Student: The site has a tyrosine set among histidines on one helix. Which protein is this?

Tutor: A bacterial exopolyphosphatase, possibly just one domain. Every structure and outcome here comes from prediction, so real binding may differ.

Student: These are the starting sequences.

Target: MPAGIAILYAVFDVLGINHLVYSDGALREGVMYDLLGRFKHEDIRDRSVHALIGRYNADAKQAERVVQTAQKLFNDVASELGLSVEDSDLLRRAAYLHEIGLAISHSGYHRHGAYLLQHSDIAGFSQVDQNHLSHLVAHHRRKLRADAKIDVMKVGGSKLLWLCLLLRLSVLVNHSRSDEMLPAIELKVENAQQWQLSVSGDAKQWPLLVAELHDEQQQFKNWEIELSIQSEQFVN

Minibinder: QSDAEEFRRQMEAYRAYARLAENNNFRFMYDDEDDDEDEREFFRRMREALERGDLLEFFEQQYRRARRQ

The predicted pose of the binder on its target:
């Protein structure tokens, strides 16, 4: 009989609302309807991302490390590249999901993850959204192919291409899977085709990372972007 | 218990993936031209298992092989 109140309470619990702001009946119901409308897409999408991490037993700590780096690098270049909050959300969600394919196989896990994202029914995501996520995950490691660039440009334009590259750098920096002794990094763009990554600290402390970043320069070049790597002067 | 729960979750992931492969064109976005021989062999065997209708059995065998090592 009073199922309506139980449903509203369950919605408040799920949304993390611990306190009703004033119990004026008509105003309270109007506020609840507005909250439900606002959370319909944003919370559903993030809930779906969280559910996928759990379903495929992805490493949530590694995902968070990659997300933090991706947000840092995004913020470094967002104004210059004309990237929006929606682009930031897309990158963040792809970073959370980039390892879900490991549940299928370590061999080609980026391809398994992209396949999952392309073909699964994911609440809150349109097929266009899923195609964007799929491409971001598909290209976060291994060779950047010329035909893949063409497809990325068709699906989401230059912005999707740049997000792919931001995710790649974010994953690369976090290959150690540890918070310990990571160098400070800064990304700058002279223009859309000339990117500069600065790595502060002693480059000799991170010889594998520096070597991997130099190898990454060729992959960026395959997508017609020059990536320069700047190490701290006093460490060189 | 922890091992049994992990196995159950793993099999659920395999079932979800196999269902997608059976209901959609099983085509990765791109072949990896630079895959090593082991990766190419894995994908070849996976595709063969899909054609036979044995994809879930294939994944279960791969899981058990990894655990014995």
């Amino acid at each position: 009989m009073p199922a309506g109140i139980a449903i509203l309470y369950a919605v408040f619990d799920v949304l993390g609302i611990n306190h009703l702001v004033y119990s004026d009946g008509a105003l309270r119901e109007g506020v609840m309807y507005d909250l439900l409308g606002r959370f319909k897409h944003e919370d559903i999408r993030d809930r779906s991302v969280h559910a996928l991490i759990g379903r495929y037993n992805a490493d949530a700590k590694q995902a968070e490390r990659v997300v933090q780096t991706a947000q840092k690098l995004f913020n470094d270049v967002a104004s210059e590249l004309g990237l929006s909050v929606e682009d930031s959300d897309l990158l963040r969600r792809a970073a959370y999901l980039h390892e879900i394919g490991l549940a299928i196989s370590h061999s080609g896990y980026h391809r398994h993850g992209a396949y999952l994202l392309q073909h699964s029914d994911i609440a809150g995501f349109s097929q266009v959204d899923q195609n964007h996520l799929s491409h971001l995950v598909a290209h976060h490691r291994r060779k950047l192919r010329a035909d893949a660039k063409i497809d990325v440009m068709k699906v989401g334009g230059s912005k999707l291409l740049w997000l792919c590259l931001l995710l790649r750098l974010s994953v690369l920096v976090n290959h150690s899977r540890s918070d310990e002794m990571l160098p400070a990094i800064e990304l700058k763009v002279e223009n859309a085709q000339q990117w500069q990554l600065s790595v502060s600290g002693d480059a000799k402390q991170w010889p594998l990372l520096v070597a991997e970043l130099h190898d990454e320069q060729q992959q960026f070049k395959n997508w017609e972007i020059e990536l320069s790597i700047q190490s701290e002067q006093f460490v060189n | 218990q922890s091992d049994a729960e992990e196995f159950r979750r793993q099999m659920e992931a395999y079932r979800a993936y196999a269902r997608l492969a059976e209901n959609n064109n099983f085509r990765f976005m791109y072949d990896d031209e630079d895959d090593d021989e082991d990766e190419r062999e894995f994908f070849r065997r996976m595709r063969e298992a899909l054609e036979r209708g044995d994809l879930l059995e294939f994944f279960e065998q791969q899981y058990r092989r990894a655990r014995r090592q």

Replacements are in the binder, and residues numbered above 100 are the target's. I can only afford candidates that improve binding. Does A21V with D31A qualify?

Tutor: It does; predicted binding rises, making this the working design. On helix 1, V21 packs against Y115, which alanine only grazes, so extra hydrophobic surface may help. In the loop, A31 loses a backbone hydrogen bond to R145 and just brushes R111. Neither replacement earns separate credit.

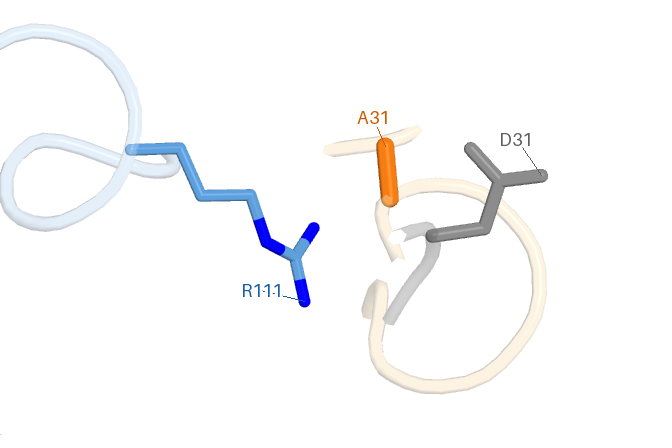
D31A beside target R111, with the old side chain gray, the new orange and the target blue. These views use one predicted model apiece and draw its polar contacts as dashes; the description keeps to bonds found in a majority of the models.

Student: Briefly: A13W, F26I and F59M?

Tutor: They sharply impair predicted binding, leaving no reliable pose. A13 lies against target Y56, where tryptophan may not fit. F26's light touch on Y115 and F59's packing from helix 3 onto I104 are also at stake.

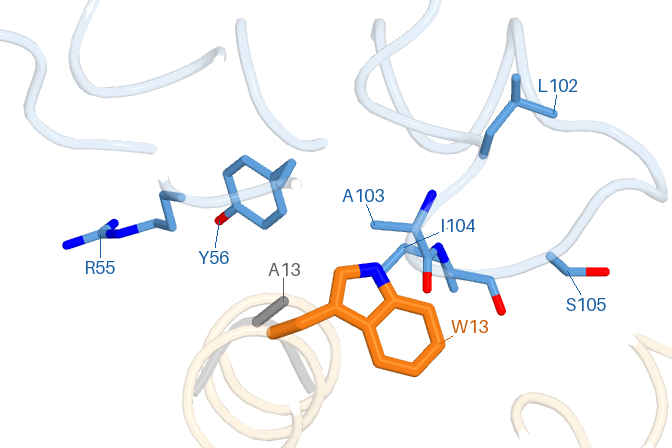
A13W overlaid on the earlier pose, near target R55, Y56 and I104.

Student: Tighter or looser after R9N, V21M, E39R and F42K?

Tutor: Much looser, by prediction, with no dependable placement. On helix 2, E39 pairs with R111 and R142, while F42 covers S105, S107 and H112. Two positive replacements there probably repel those arginines, though R9's hydrogen bond to target N57 and V21's packing may matter too.

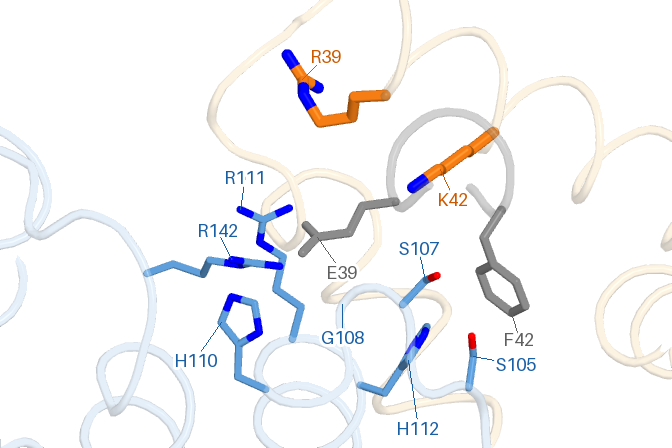
E39R and F42K overlaid on the earlier pose, near target R111, H112 and R142.

Student: Is M29Q with F42W worth my budget?

Tutor: No; predicted binding falls. W42 keeps phenylalanine's contacts, reaches I104 and hydrogen-bonds to S105. But Q29 abandons methionine's packing on S134, H135 and A138, suggesting that this patch prefers a hydrophobic partner.

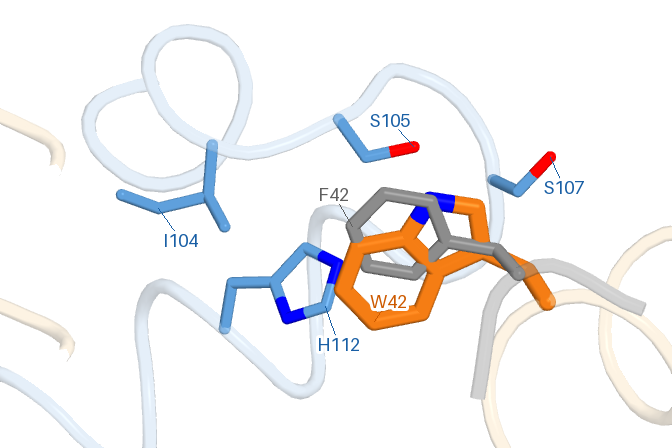
F42W beside target I104, S105, S107 and H112.

Student: What about D34V with F42L?

Tutor: They badly impair modelled binding, and the pose becomes uncertain. Valine cannot make D34's salt bridge from the loop to R145, and leucine lacks the flat ring that lies against H112. Either could be responsible.

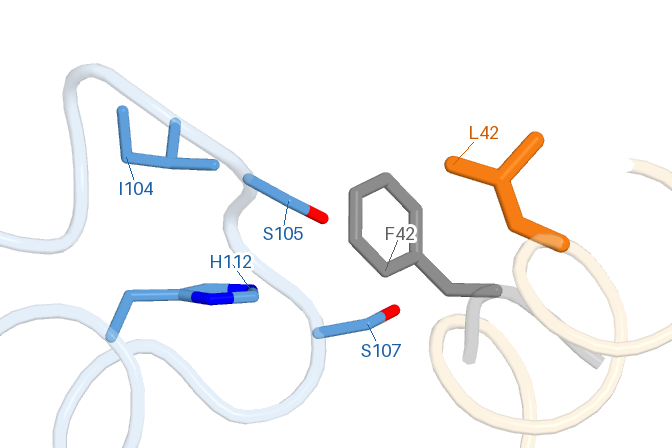
F42L overlaid on the earlier pose, near target S105, S107 and H112.

Student: Tighter or looser with N24Q, E39S and F42L?

Tutor: Far looser is the prediction, without a trustworthy pose. Glutamine lengthens the side chain touching H119, and serine removes the charge facing R111 and R142. F42L is under suspicion again, but never appears alone.

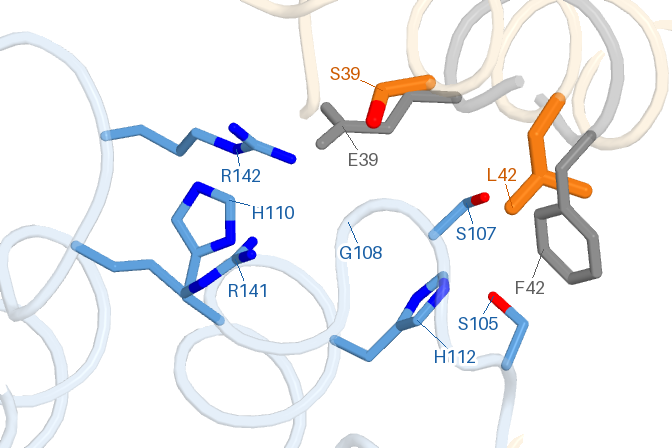
E39S and F42L near target S107, H112 and R142.

Student: Do Y30F, A31E, E39Q and F59I qualify?

Tutor: No; expected binding plunges, and no clear pose emerges. Phenylalanine lacks the hydroxyl that presumably links Y30 to D151, and glutamine cannot make E39's salt bridges. Changes at position 31 near R111 and position 59 on I104 further obscure the cause.

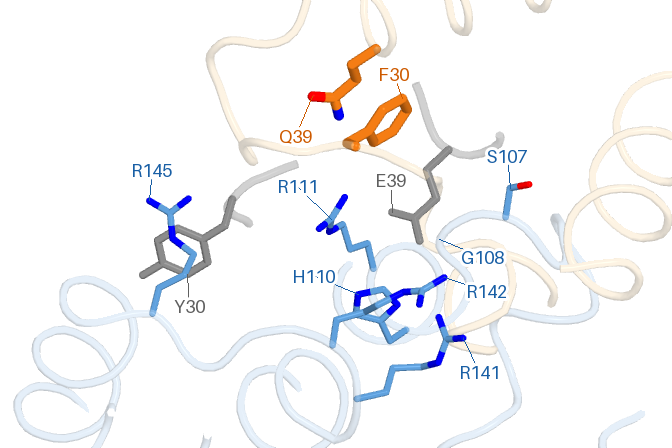
Y30F and E39Q overlaid on the earlier pose, near target R111, R142 and R145.

Student: Briefly: Q10R, A16G, N25I and F28H?

Tutor: They severely impair predicted binding, leaving placement unresolved. In the working design, Q10 hydrogen-bonds to A103's backbone, N25's backbone bonds to Y115, and F28 rests on R111 and Y115. Histidine makes that ring more polar, while glycine may destabilize helix 1.

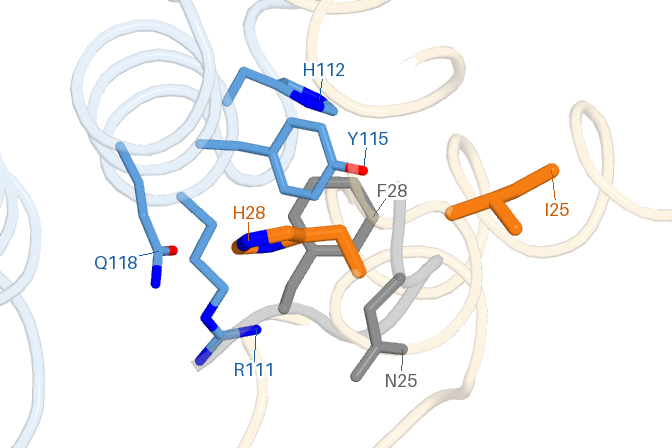
F28H and N25I overlaid on the earlier pose, near target R111 and Y115.

Student: Tighter or looser after M29L and F59L?

Tutor: Much looser, as modelled. The binder shifts: L29 leaves methionine's patch, L59 only skims I104, and Y30 loses packing on H139, D147 and A148. A smaller side chain at 59 may weaken an anchor, but the effects are entangled.

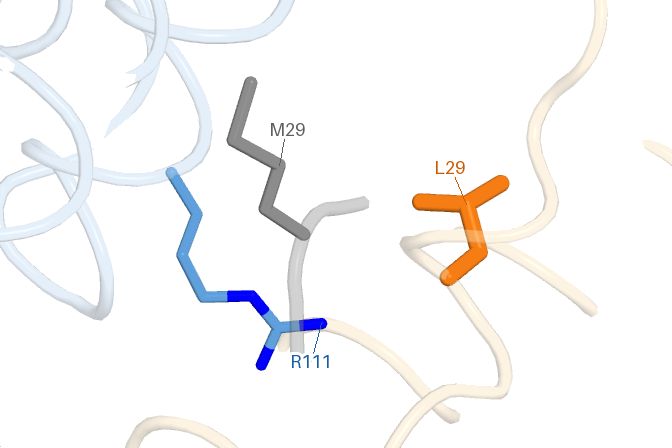
M29L near target R111, with the old binder overlaid on the new pose.

Student: Would V21I with F28E earn its cost?

Tutor: No; computed binding drops. I21 still packs on Y115, but E28 merely grazes R111 and H119, and M29 leaves S134 and H135. Apparently a negative charge near an arginine cannot substitute for this ring's packing.

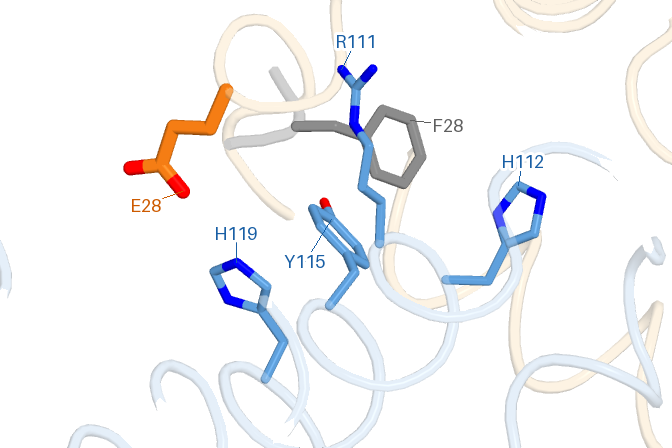
F28E near target R111, Y115 and H119.

Student: And F28N, D34G, F42W and F43Q?

Tutor: They greatly impair predicted binding, with no credible pose. The rings of F28 and F43, both against R111, become polar amides, and D34's salt bridge goes. W42 docks in an earlier candidate, so those losses look likelier causes.

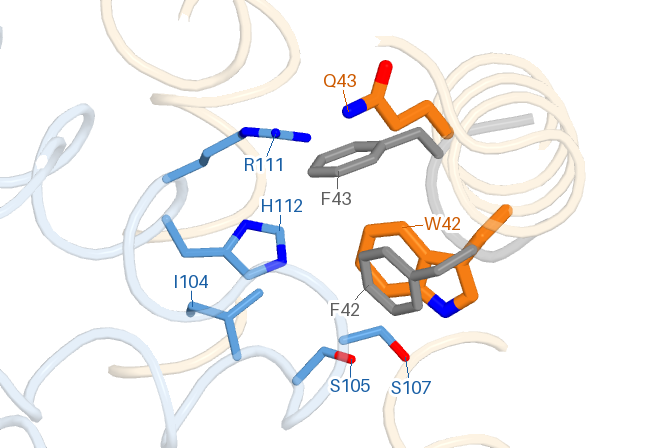
F42W and F43Q overlaid on the earlier pose, near target S107, R111 and H112.

Student: Tighter or looser with A16D, M29L and E39D?

Tutor: Tighter, by prediction, so this becomes the working design. D39 loses the R111 bridge but keeps R142 and hydrogen-bonds to G108's backbone. D16, like alanine, hardly contacts target R55 and Y56, though its charge may suit the arginine. L29 retains methionine's contacts here, so leucine alone seems not to explain the earlier shift.

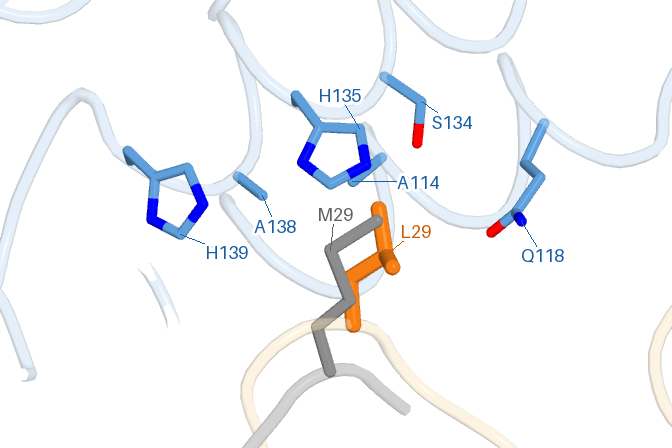
M29L against target S134, H135 and A138.

Student: Do Q1M, R9L, F28W and E37P make my budget?

Tutor: They do; predicted binding rises, and we carry them forward. Where phenylalanine rests on R111 and Y115, W28 packs on A114, Y115, S134, H135, A138 and H139, hydrogen-bonding to Q118, S134 and, through its backbone, R111. L29 moves onto Y115. L9 packs on target R55 and N57, M1 brushes N57, and P37 makes no lasting contact. Tryptophan's broad ring and hydrogen-bond donor plausibly help most, though no candidate isolates it.

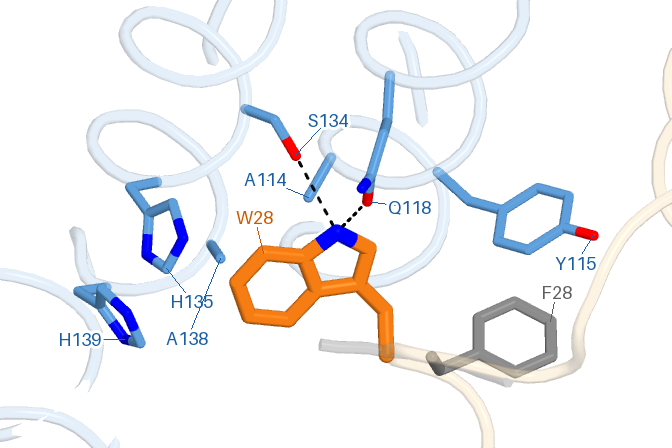
F28W among target Y115, Q118, S134, H135 and H139.

Student: Briefly: N23G with D34E?

Tutor: They impair expected binding. The longer E34 switches its salt bridge from K143 to R111, and W28 loses its hydrogen bonds to Q118 and S134. Position 23 stays clear of the target, but glycine might loosen helix 1's end.

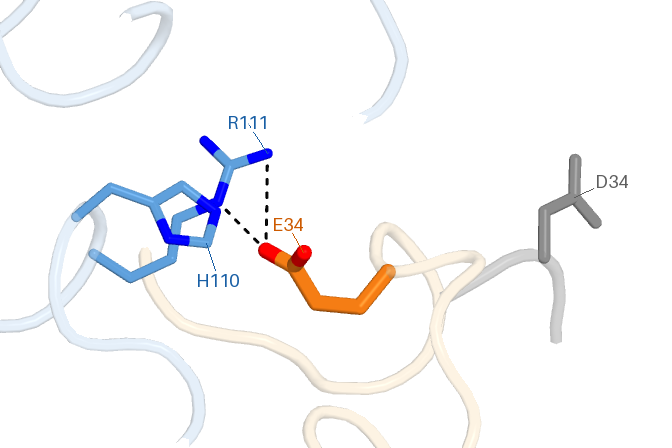
D34E near target H110 and R111, with the old binder overlaid on the new pose.

Student: Tighter or looser after N24T, F26Y and R27W?

Tutor: Looser, as predicted. T24 hydrogen-bonds to Y115 instead of H119, Y26 loses a faint Y115 contact, and W27 forfeits arginine's bond to H135. W28's bonds to Q118 and S134 disappear again, suggesting that it depends on the surrounding loop.

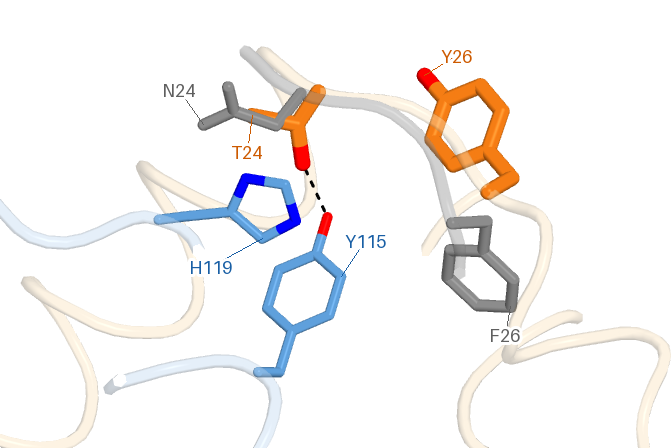
N24T and F26Y near target Y115 and H119.

Student: Can I justify N25D, E33D and Q62N?

Tutor: No; predicted binding is about flat, so the working design stays. D25 keeps the backbone bond to Y115 and adds a hydrogen bond to H119. Position 33 remains out of contact, and N62 just reaches S105. The contacts don't explain why nothing is gained.

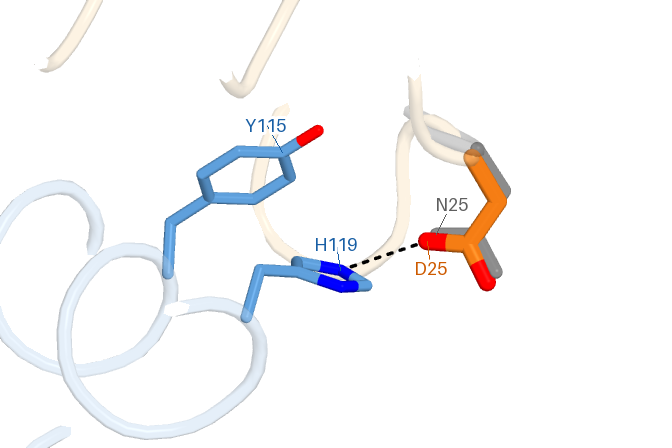
N25D beside target Y115 and H119.

Student: What of Y17Q, L20V, R27H and F43Q?

Tutor: They heavily impair modelled binding, and no convincing pose remains. Y17 ordinarily nestles among I104, H112, Y115 and L116, hydrogen-bonding to H112; glutamine probably cannot fill that space. L20's packing on L116 and H119, R27's bond to H135 and F43's packing on H112 are also at risk.

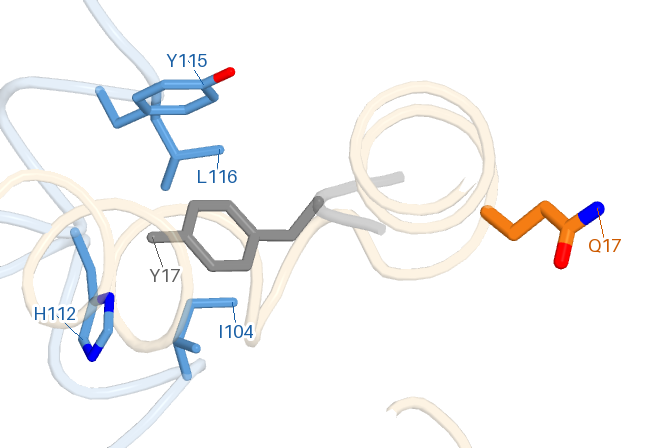
Y17Q overlaid on the earlier pose, among target I104, H112, Y115 and L116.

Student: Tighter or looser with Q10E, F26H, L29F and F59V?

Tutor: Far looser, by prediction. H26 and F29 preserve their predecessors' Y115 contacts. However, E10 lacks glutamine's hydrogen-bond donor and loses A103's backbone, while the smaller V59 leaves I104. Those losses are the likelier explanation.

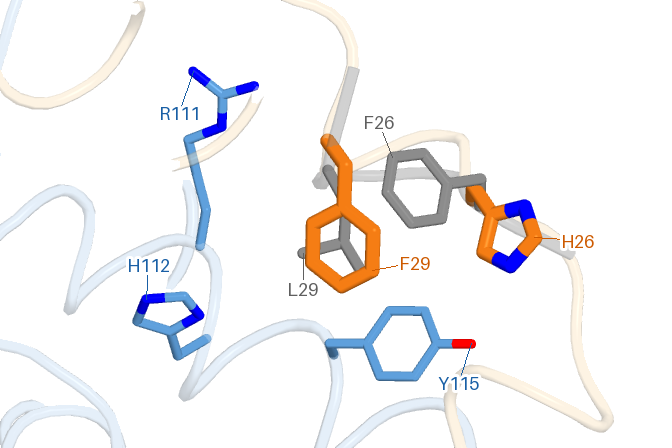
L29F and F26H near target R111, H112 and Y115.

Student: Which design comes out best, then?

Tutor: The one combining A21V, D31A, A16D, M29L, E39D, Q1M, R9L, F28W and E37P. It is predicted to bind far better than the start, with a confident interface in which D16 pairs with target R55.

Final sequence: MSDAEEFRLQMEAYRDYARLVENNNFRWLYADEDDDPDDREFFRRMREALERGDLLEFFEQQYRRARRQ

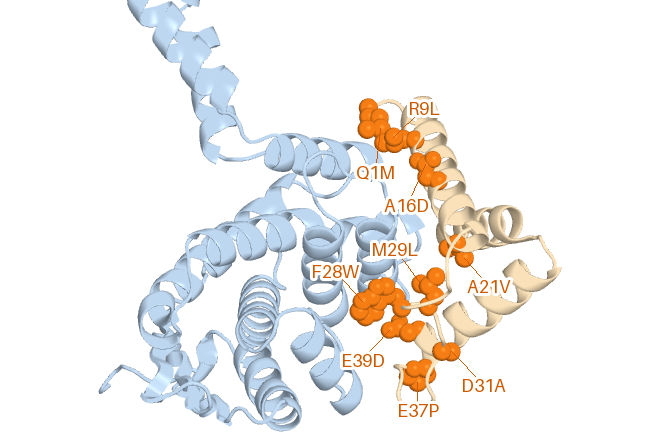
The whole final complex, with the target pale blue, the binder pale orange and changed side chains as orange spheres.

Student: So what does this target want?

Tutor: The predictions favor hydrophobic packing around Y115 and L116 from binder Y17, L20 and V21, with tryptophan at 28 reaching toward H135 and leucine beside it at 29. They favor phenylalanines at 42 and 43 against H112 and at 59 against I104, plus a hydrogen-bond donor at 10 for A103's backbone. Aspartates at 32, 34, 35, 36 and 39 complement the positive patch of R111, R142, K143 and R145.

Since replacements always come in groups, these preferences are inferences. They argue against shrinking the aromatic anchors or making them polar, adding bulk at 13, removing the negative charge at 39, and disturbing the loop around W28.